User: How can a small helical binder cover a stretch of sheet where greasy side chains lie among charged ones, without burying a charge unpaired? The target is ketosteroid isomerase from Bacteroidota.

Target sequence: MTAKELLLEYLQNIQNPQRVAELFAEDGAIELPYFKSVNIPPRYQGKKEIETFISDLLEQAPTFEFINIKVLIETPEQVFAEYEINTVFNGKPYKQLYMGRLVSKNGKIVLLREACDTVPIERLKN

Starting minibinder: MEEISEEEFEELVEKAENRYYAAAYEQLKEFKENAKGKGASDEILENVEELRQEYLRRFLEKLRQ

The predicted pose of the binder on its target:
């Protein structure tokens, strides 16, 4: 699978934590570096941590779904894209715009590094 | 093409309320370095840099608002 194919599979299967974890290499990671500024762990490494992260997300946002996916640049080994959500998180409306850089090796995700707007996250805490 | 030092960029990010475009600018630097190491064509590297500069422009414009 190319980097683009891996990203699309990740985004389209977000409701299946086991399928998501299968896309990653054994030591592959999801990172959101700016989560530190809102006191959320910024890195989840390994299939088990990733599966748990996605499962916990779905407990809080059962209808979580990525929409409006725009692939902006790709090579066989990397993809950079924008994508969105419009969902309910712990009973509250939550809209977000993401961008993500995905690095692949041997048909698996080794790094998915994402960014989003931390202001809507702060509003969810209140 | 506007050049900004790493120190200037980091100082602006520290002050920014919204770091979305700054994160994209940083990720596209990593994208370019990785692609160059894999032998990507100059055309691909130029396209990555154009997009990277667009996110820098958006970040700086957002700070003015």
């Amino acid at each position: 699978m190319t980097a683009k194919e891996l990203l699309l599979e990740y985004l389209q299967n977000i409701q299946n934590p086991q399928r998501v974890a299968e896309l990653f290499a054994e030591d592959g990671a999801i990172e959101l570096p700016y989560f530190k500024s809102v006191n959320i762990p910024p890195r989840y490494q390994g299939k088990k941590e990733i599966e748990t992260f996605i499962s916990d997300l779905l407990e809080q946002a059962p209808t979580f779904e990525f929409i409006n996916i725009k692939v902006l640049i790709e090579t066989p080994e990397q993809v950079f894209a924008e994508y969105e959500i419009n969902t309910v998180f712990n009973g509250k409306p939550y809209k977000q715009l993401y961008m993500g850089r995905l690095v692949s090796k041997n048909g698996k995700i080794v790094l998915l590094r994402e960014a989003c707007d931390t202001v809507p996250i702060e509003r969810l805490k209140n | 093409m506007e050049e900004i030092s790493e120190e200037e960029f980091e100082e602006l990010v520290e002050k920014a309320e919204n770091r979305y475009y700054a994160a994209a600018y940083e990720q596209l630097k990593e994208f370019k370095e990785n692609a160059k190491g894999k032998g990507a064509s100059d055309e691909i590297l130029e396209n990555v840099e154009e997009l990277r500069q667009e996110y820098l422009r958006r970040f700086l414009e957002k700070l003015r608002q």

Expert: It has to match nonpolar surfaces in shape while leaving polar groups a partner or access to water. Every structure and outcome here comes from computation, and none from measurement. Each mutant is built on and compared with the baseline, the best design so far.

User: The binder's Phe31 sits among the target's Ile73, Val79, Phe80 and Arg101, and its Leu51 meets target Leu72, Ile73 and Phe80. How does Phe31 to Lys with Leu51 to Met fare?

Expert: It is predicted to fare far worse, so the baseline stays. No reliable binding arrangement emerges. Burying a charge in place of the ring is a likely cause, though the edits are not separated.

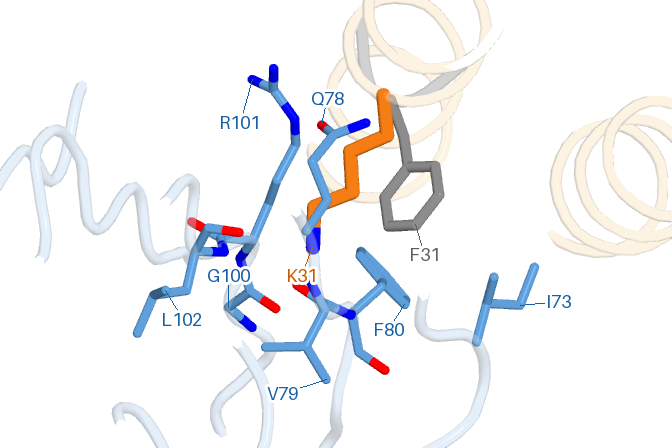
Phe31 to Lys, overlaid on the earlier pose, with the old side chain gray, the new one orange, and target residues including Ile73, Phe80 and Arg101 blue. Each close-up shows one of several predicted models, with close polar atoms joined by dashes; the text follows the consensus of the predictions, so the two can differ.

User: Binder Gln27 hydrogen-bonds to target Arg101 and touches target Arg113, while binder Ile44 grazes target Thr75. Should I prioritize Gln27 to Ala with Ile44 to Ser?

Expert: No, predicted binding falls. Ala27 touches target Phe80, Ser44 finds no lasting partner, and binder Ala24 leaves target Met99. The lost hydrogen bond may matter, but so may the serine.

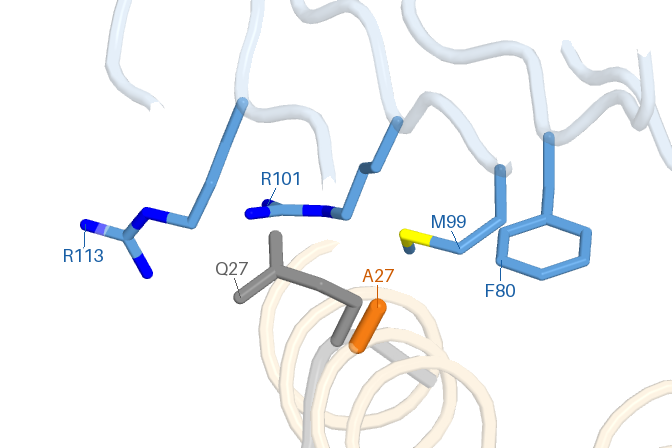
Gln27 to Ala, beside target Phe80, Met99, Arg101 and Arg113.

User: Binder Glu26 hydrogen-bonds to target Tyr34. Which way does binding move with Glu26 to Asp?

Expert: It shows no clear predicted change, and the edit is not kept. The shorter acid loses the bond, which suggests that this contact contributes little.

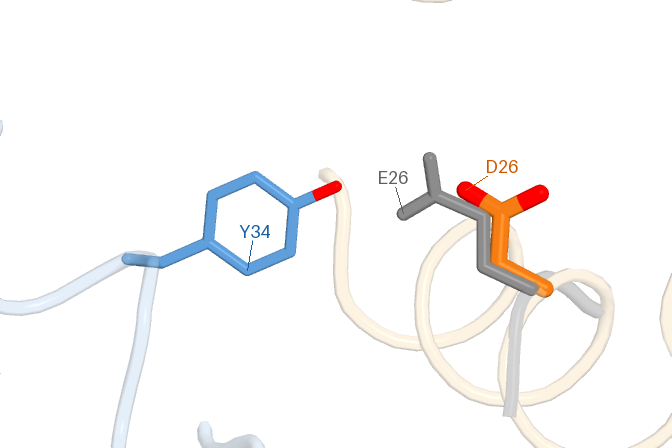
Glu26 to Asp, near target Tyr34.

User: Binder Ala24 rests on target Met99. How does Ala24 to Val compare with the baseline?

Expert: It fares far worse in the prediction. Valine reaches target Phe80 as well as Met99, but packing is lost elsewhere, including binder Gln27 on target Arg101 and binder Tyr55 on target Phe80. The branched side chain probably wedges the surfaces apart.

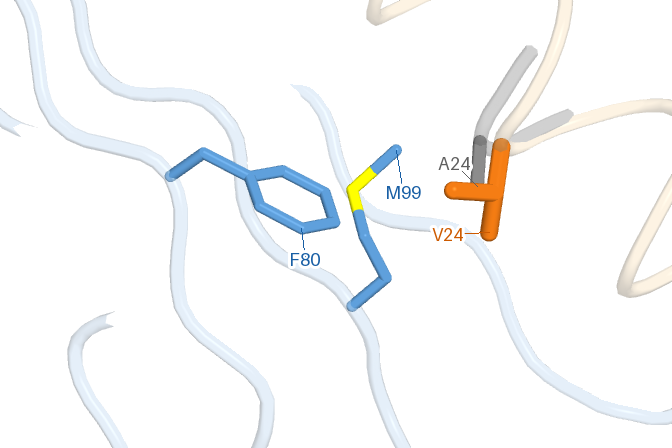
Ala24 to Val, with target Phe80 and Met99.

User: Binder Lys38 and Arg58 only brush the target's Glu77 and Glu82, respectively. Is Lys38 to Thr with Arg58 to Ala worth prioritizing?

Expert: There is no particular reason to, as predicted binding is about unchanged and the baseline stays. Thr38 lies against target Glu77, and Ala58 makes no lasting contact. Neither positive charge seems essential here.

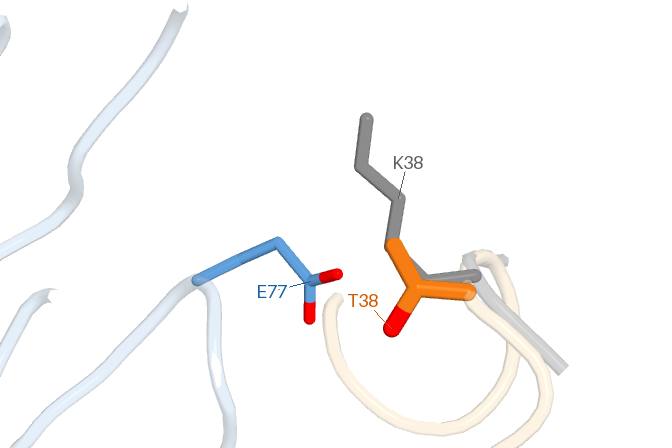
Lys38 to Thr, next to target Glu77.

User: Binder Glu17 skims target Thr118 and Val119, and binder Asn47 skims target Ile73. In which direction does Glu17 to Gln with Asn47 to Asp move binding?

Expert: Neither direction is predicted, so both edits are left behind. The new residues keep the same faint contacts, probably too peripheral for these similarly sized replacements to matter.

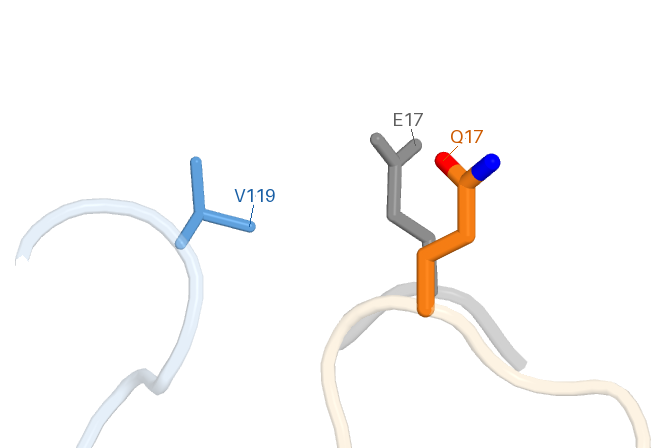
Glu17 to Gln, near target Val119.

User: Binder Gln27 bonds to target Arg101, and binder Glu30 lies at the fringe of target Gln78, Arg101 and Arg113. How does Gln27 to Asn with Glu30 to Val fare?

Expert: It is predicted to fare better and becomes the baseline. Asn27 keeps the hydrogen bond and touches target Met99, while Val30 leans on target Arg101. Binder Ala24 eases away from target Met99. Arginine offers both a polar tip and a hydrocarbon stem, which this pair may suit, though neither edit can take sole credit.

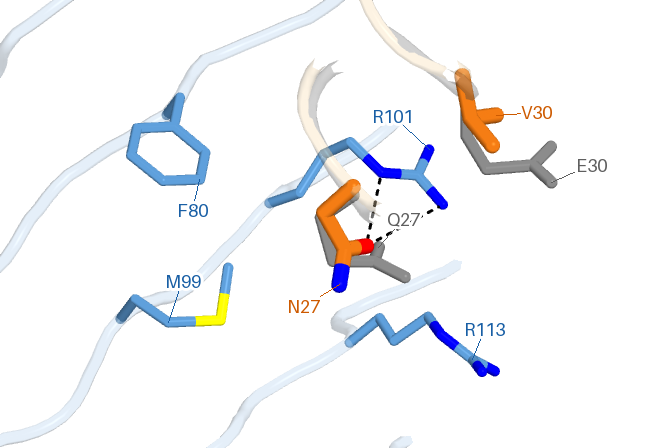
Gln27 to Asn and Glu30 to Val, with target Phe80, Met99, Arg101 and Arg113.

User: Binder Ala24 now just grazes target Phe80 and Met99, and binder Phe31 remains among target Ile73, Phe80 and Arg101. Should I prioritize Ala24 to Leu with Phe31 to Gln?

Expert: No, predicted binding falls sharply, and the binder cannot be placed with confidence. Crowding at 24 and loss of the ring at 31 would each fit the earlier mutants.

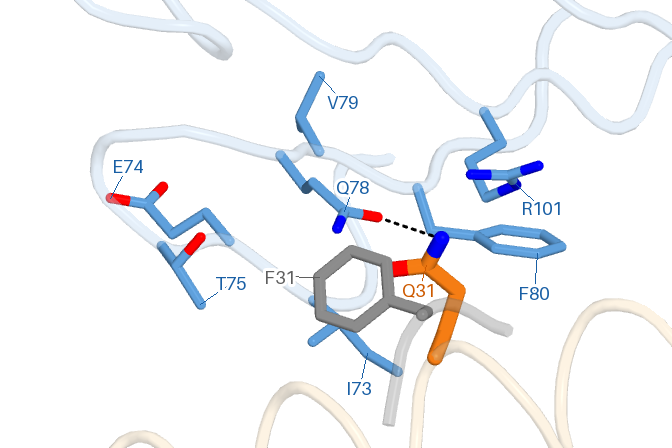
Phe31 to Gln, amid target Ile73, Gln78, Phe80 and Arg101.

User: Binder Phe31 also makes a backbone hydrogen bond to target Gln78, while binder Tyr55 touches target Phe80 and bonds to target Glu82. Which way does Phe31 to Trp with Tyr55 to His take binding?

Expert: Steeply downward, by prediction. Both hydrogen bonds survive, but Trp31 misses target Val79, and binder positions 31, 51 and 55 all lose their packing against target Phe80. Aromatic character alone seems insufficient without the matching shape.

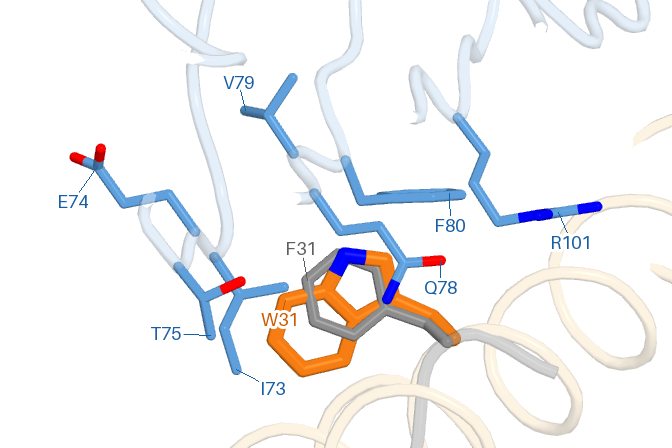
Phe31 to Trp, amid target Ile73, Gln78, Val79 and Phe80.

User: Binder Ala23 touches target Tyr34, and binder Leu51 spans target Leu72, Ile73 and Phe80. How does Ala23 to Pro with Leu51 to Ile do?

Expert: Its computed binding is far worse. Pro23 adds a contact with target Ala115, but Ile51 no longer reaches target Phe80. That gap, or proline straining the helix, may outweigh the contacts gained.

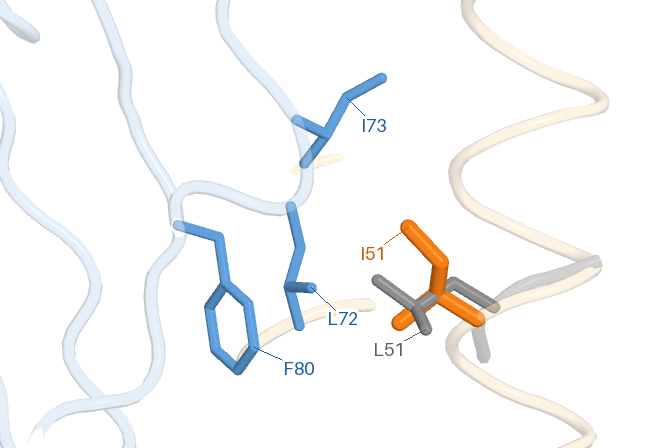
Leu51 to Ile, with target Leu72, Ile73 and Phe80.

User: Binder Tyr20 lies across target Leu97, Tyr98, Met99, Ala115 and Cys116, and bonds to the Tyr98 backbone. Does Tyr20 to Ala deserve priority?

Expert: Yes, predicted binding rises, making this the baseline. Ala20 sits against target Cys116 and Asp117. The binder's Val13, Asn18 and Tyr21 gain packing with the target's Tyr34, Asp117 and Met99, respectively, although some contacts go, including binder Asn34's bond to target Gln78. Removing the ring probably lets this end settle differently, so a well-connected residue need not be the best fit.

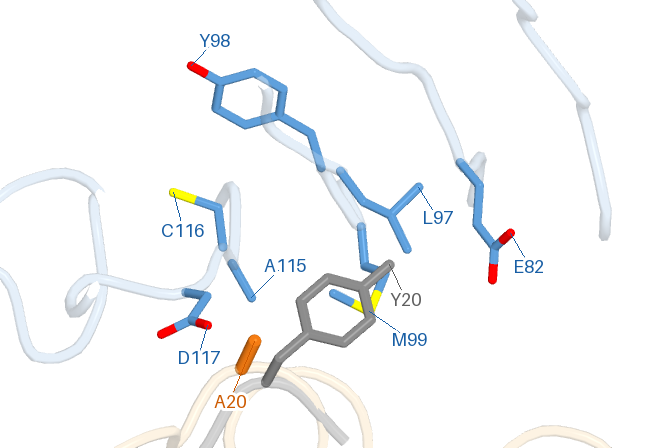
Tyr20 to Ala, with target Tyr98, Met99, Cys116 and Asp117.

User: Binder Arg19 rests on target Tyr34, and binder Lys38 now rests on target Glu77. What direction does binding take with Arg19 to Pro and Lys38 to Ala?

Expert: Downward in the prediction, so neither is kept. Pro19 still meets target Tyr34, Ala38 scarcely reaches target Glu77, and binder Asn34 regains its bond to target Gln78. These contacts do not clearly explain the decline.

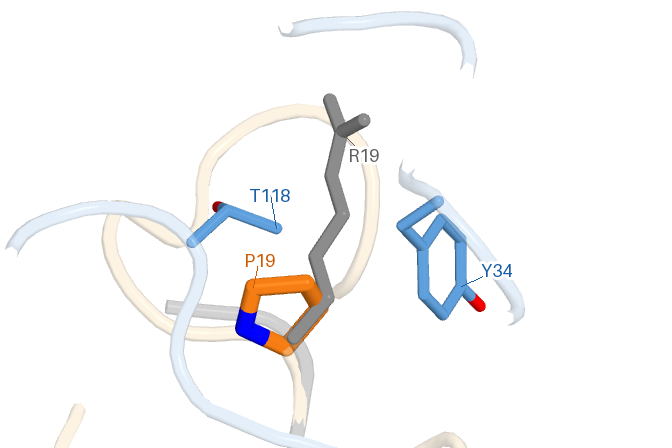
Arg19 to Pro, beside target Tyr34 and Thr118.

User: Binder Glu2 has no stable target partner, Glu17 brushes target Asp117, Thr118 and Val119, and binder Asn18 bonds to target Asp117. How do Glu2 to Ile, Glu17 to Arg and Asn18 to Asp fare together?

Expert: They are predicted to fare better, and all three enter the baseline. Ile2 stays unengaged. Arg17 lies against target Val119 and forms a salt bridge with target Glu122, while Asp18 loses the hydrogen bond and sits near the like charge of target Asp117. The bridge plausibly outweighs that repulsion, and the earlier neutral glutamine could not form one, but the arginine is not tested alone.

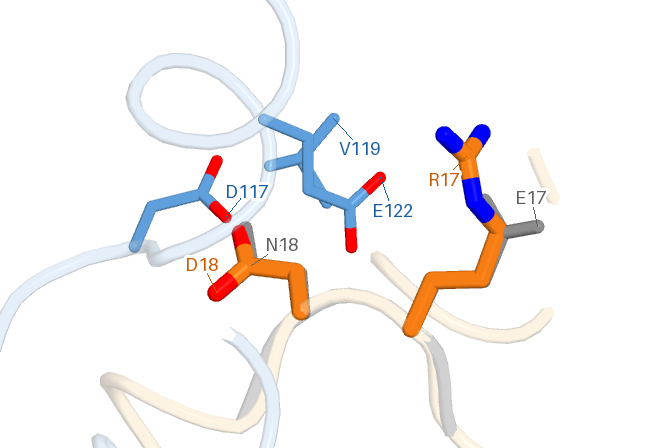
Glu17 to Arg and Asn18 to Asp, with target Asp117, Val119 and Glu122.

User: Binder Ala20 meets target Cys116 and Asp117, binder Glu26 bonds to target Tyr34, and binder Leu28 covers target Phe80. Should I prioritize Ala20 to Glu, Glu26 to Lys and Leu28 to Asn together?

Expert: No, expected binding drops greatly, with no dependable bound structure. An acid near target Asp117 and a polar amide against target Phe80 are both plausible causes.

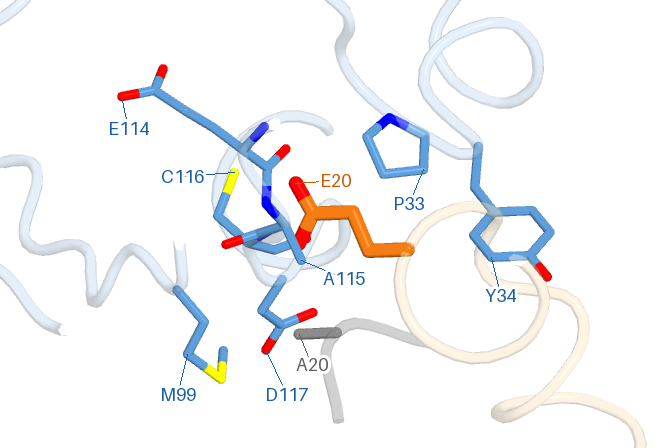
Ala20 to Glu, overlaid on the earlier pose, near target Tyr34, Cys116 and Asp117.

User: Binder Asn34 only lightly touches target Glu77, Gln78 and Arg101. Does Asn34 to Tyr shift binding up or down?

Expert: No real shift is predicted, and asparagine stays. The new ring lies against target Gln78 and Val103, while binder Ala20 loses contact with target Asp117. The gain and loss may cancel.

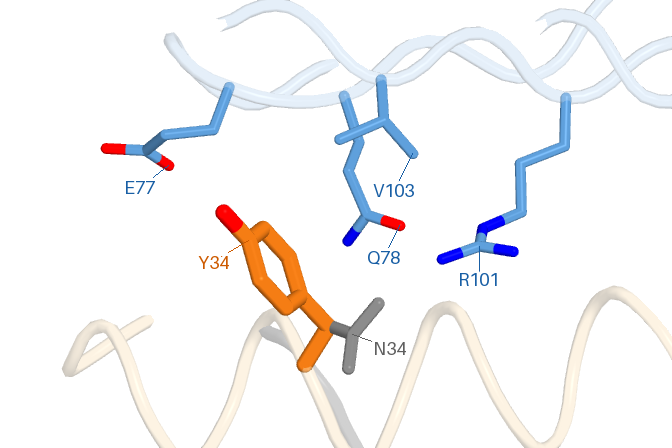
Asn34 to Tyr, with target Glu77, Gln78, Arg101 and Val103.

User: Binder Tyr21 rests on target Met99, and binder Asn27 bonds to the target's Arg101 and Arg113 backbone. How does Tyr21 to Phe with Asn27 to Pro fare?

Expert: Far worse, according to the prediction, which settles on no trustworthy pose. Proline cannot supply those side-chain bonds and tends to break helices, making it the likelier cause of the two.

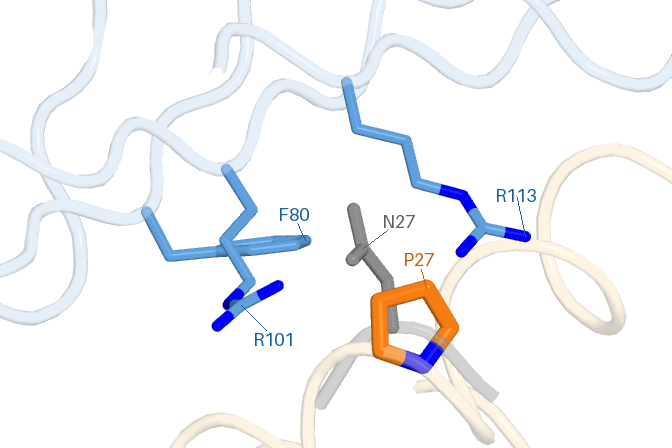
Asn27 to Pro, near target Phe80, Arg101 and Arg113.

User: The binder's Asp18, Glu26 and Leu28 contact the target's Asp117, Tyr34 and Phe80, respectively. Should a mutant combining Asp18 to Asn, Glu26 to Ala and Leu28 to Phe get priority?

Expert: No, modelled binding falls steeply. Asn18 restores the bond to target Asp117, Ala26 disengages, and Phe28 still meets target Phe80. The binder's Val13, Ala20 and Ala23 lose contacts, perhaps because the larger ring displaces the helix, though the edits cannot be disentangled.

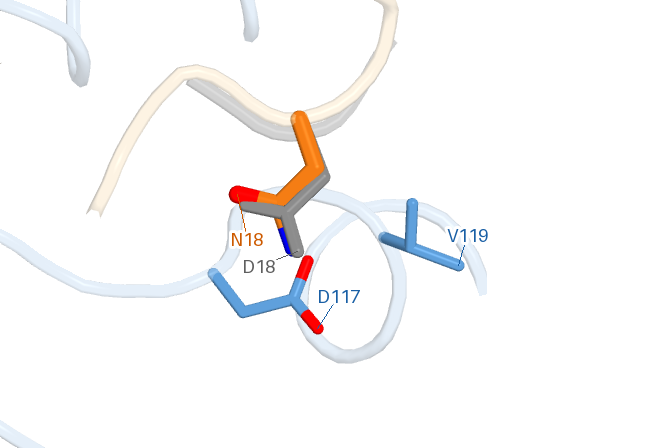
Asp18 to Asn, beside target Asp117 and Val119.

User: Binder Ile44 grazes target Ile73 and Thr75. Which way does binding go with Ile44 to Trp?

Expert: Sharply downward, as computed. Tryptophan presses on both residues, but binder Glu26 loses its bond to target Tyr34 and binder Lys38 leaves target Glu77. That bond seems dispensable in the earlier aspartate mutant, so these losses may instead signal that the bulky ring shifts the whole binder.

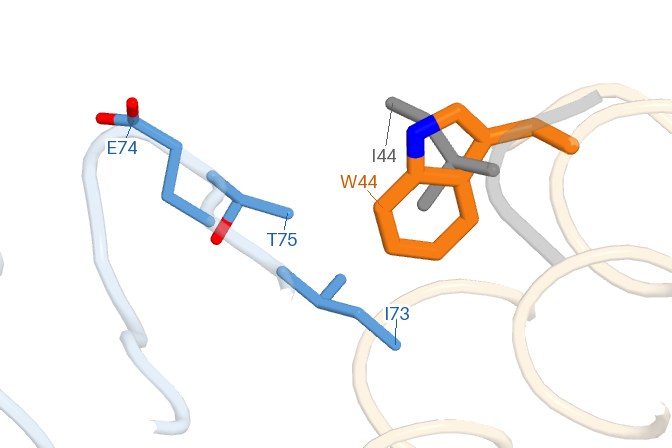
Ile44 to Trp, with target Ile73, Glu74 and Thr75.

User: Which design is best overall?

Expert: The one carrying Glu2 to Ile, Glu17 to Arg, Asn18 to Asp, Tyr20 to Ala, Gln27 to Asn and Glu30 to Val. It is predicted to bind far better than the start, with a confidently modelled interface.

Its sequence: MIEISEEEFEELVEKARDRAYAAAYENLKVFKENAKGKGASDEILENVEELRQEYLRRFLEKLRQ

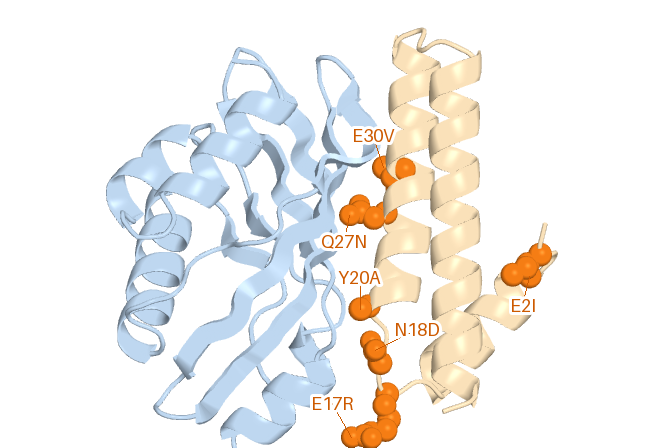
The whole final complex, with the target pale blue, the binder pale orange, and side chains that differ from the start as orange spheres.

User: What does this target want from a binder?

Expert: The predictions favor a closely fitted nonpolar cover for the target's Ile73 and Phe80 patch, supplied by binder Phe31, Leu28, Leu51 and Tyr55, although the evidence for each comes from combined edits. Single edits support keeping binder positions 20 and 24 as small as alanine.

Around that core, they favor a hydrogen-bonding Asn27 together with a compact, nonpolar Val30 against target Arg101, and probably a positive side chain at binder position 17 facing target Glu122. Binder positions 34, 47 and 58 tolerate the replacements tried.

They disfavor extra bulk at binder positions 24 and 44. Mutants with polar or charged residues at 28 or 31, or proline at 19, 23 or 27, also rank lower. An added contact is worth judging by what it costs across the rest of the interface.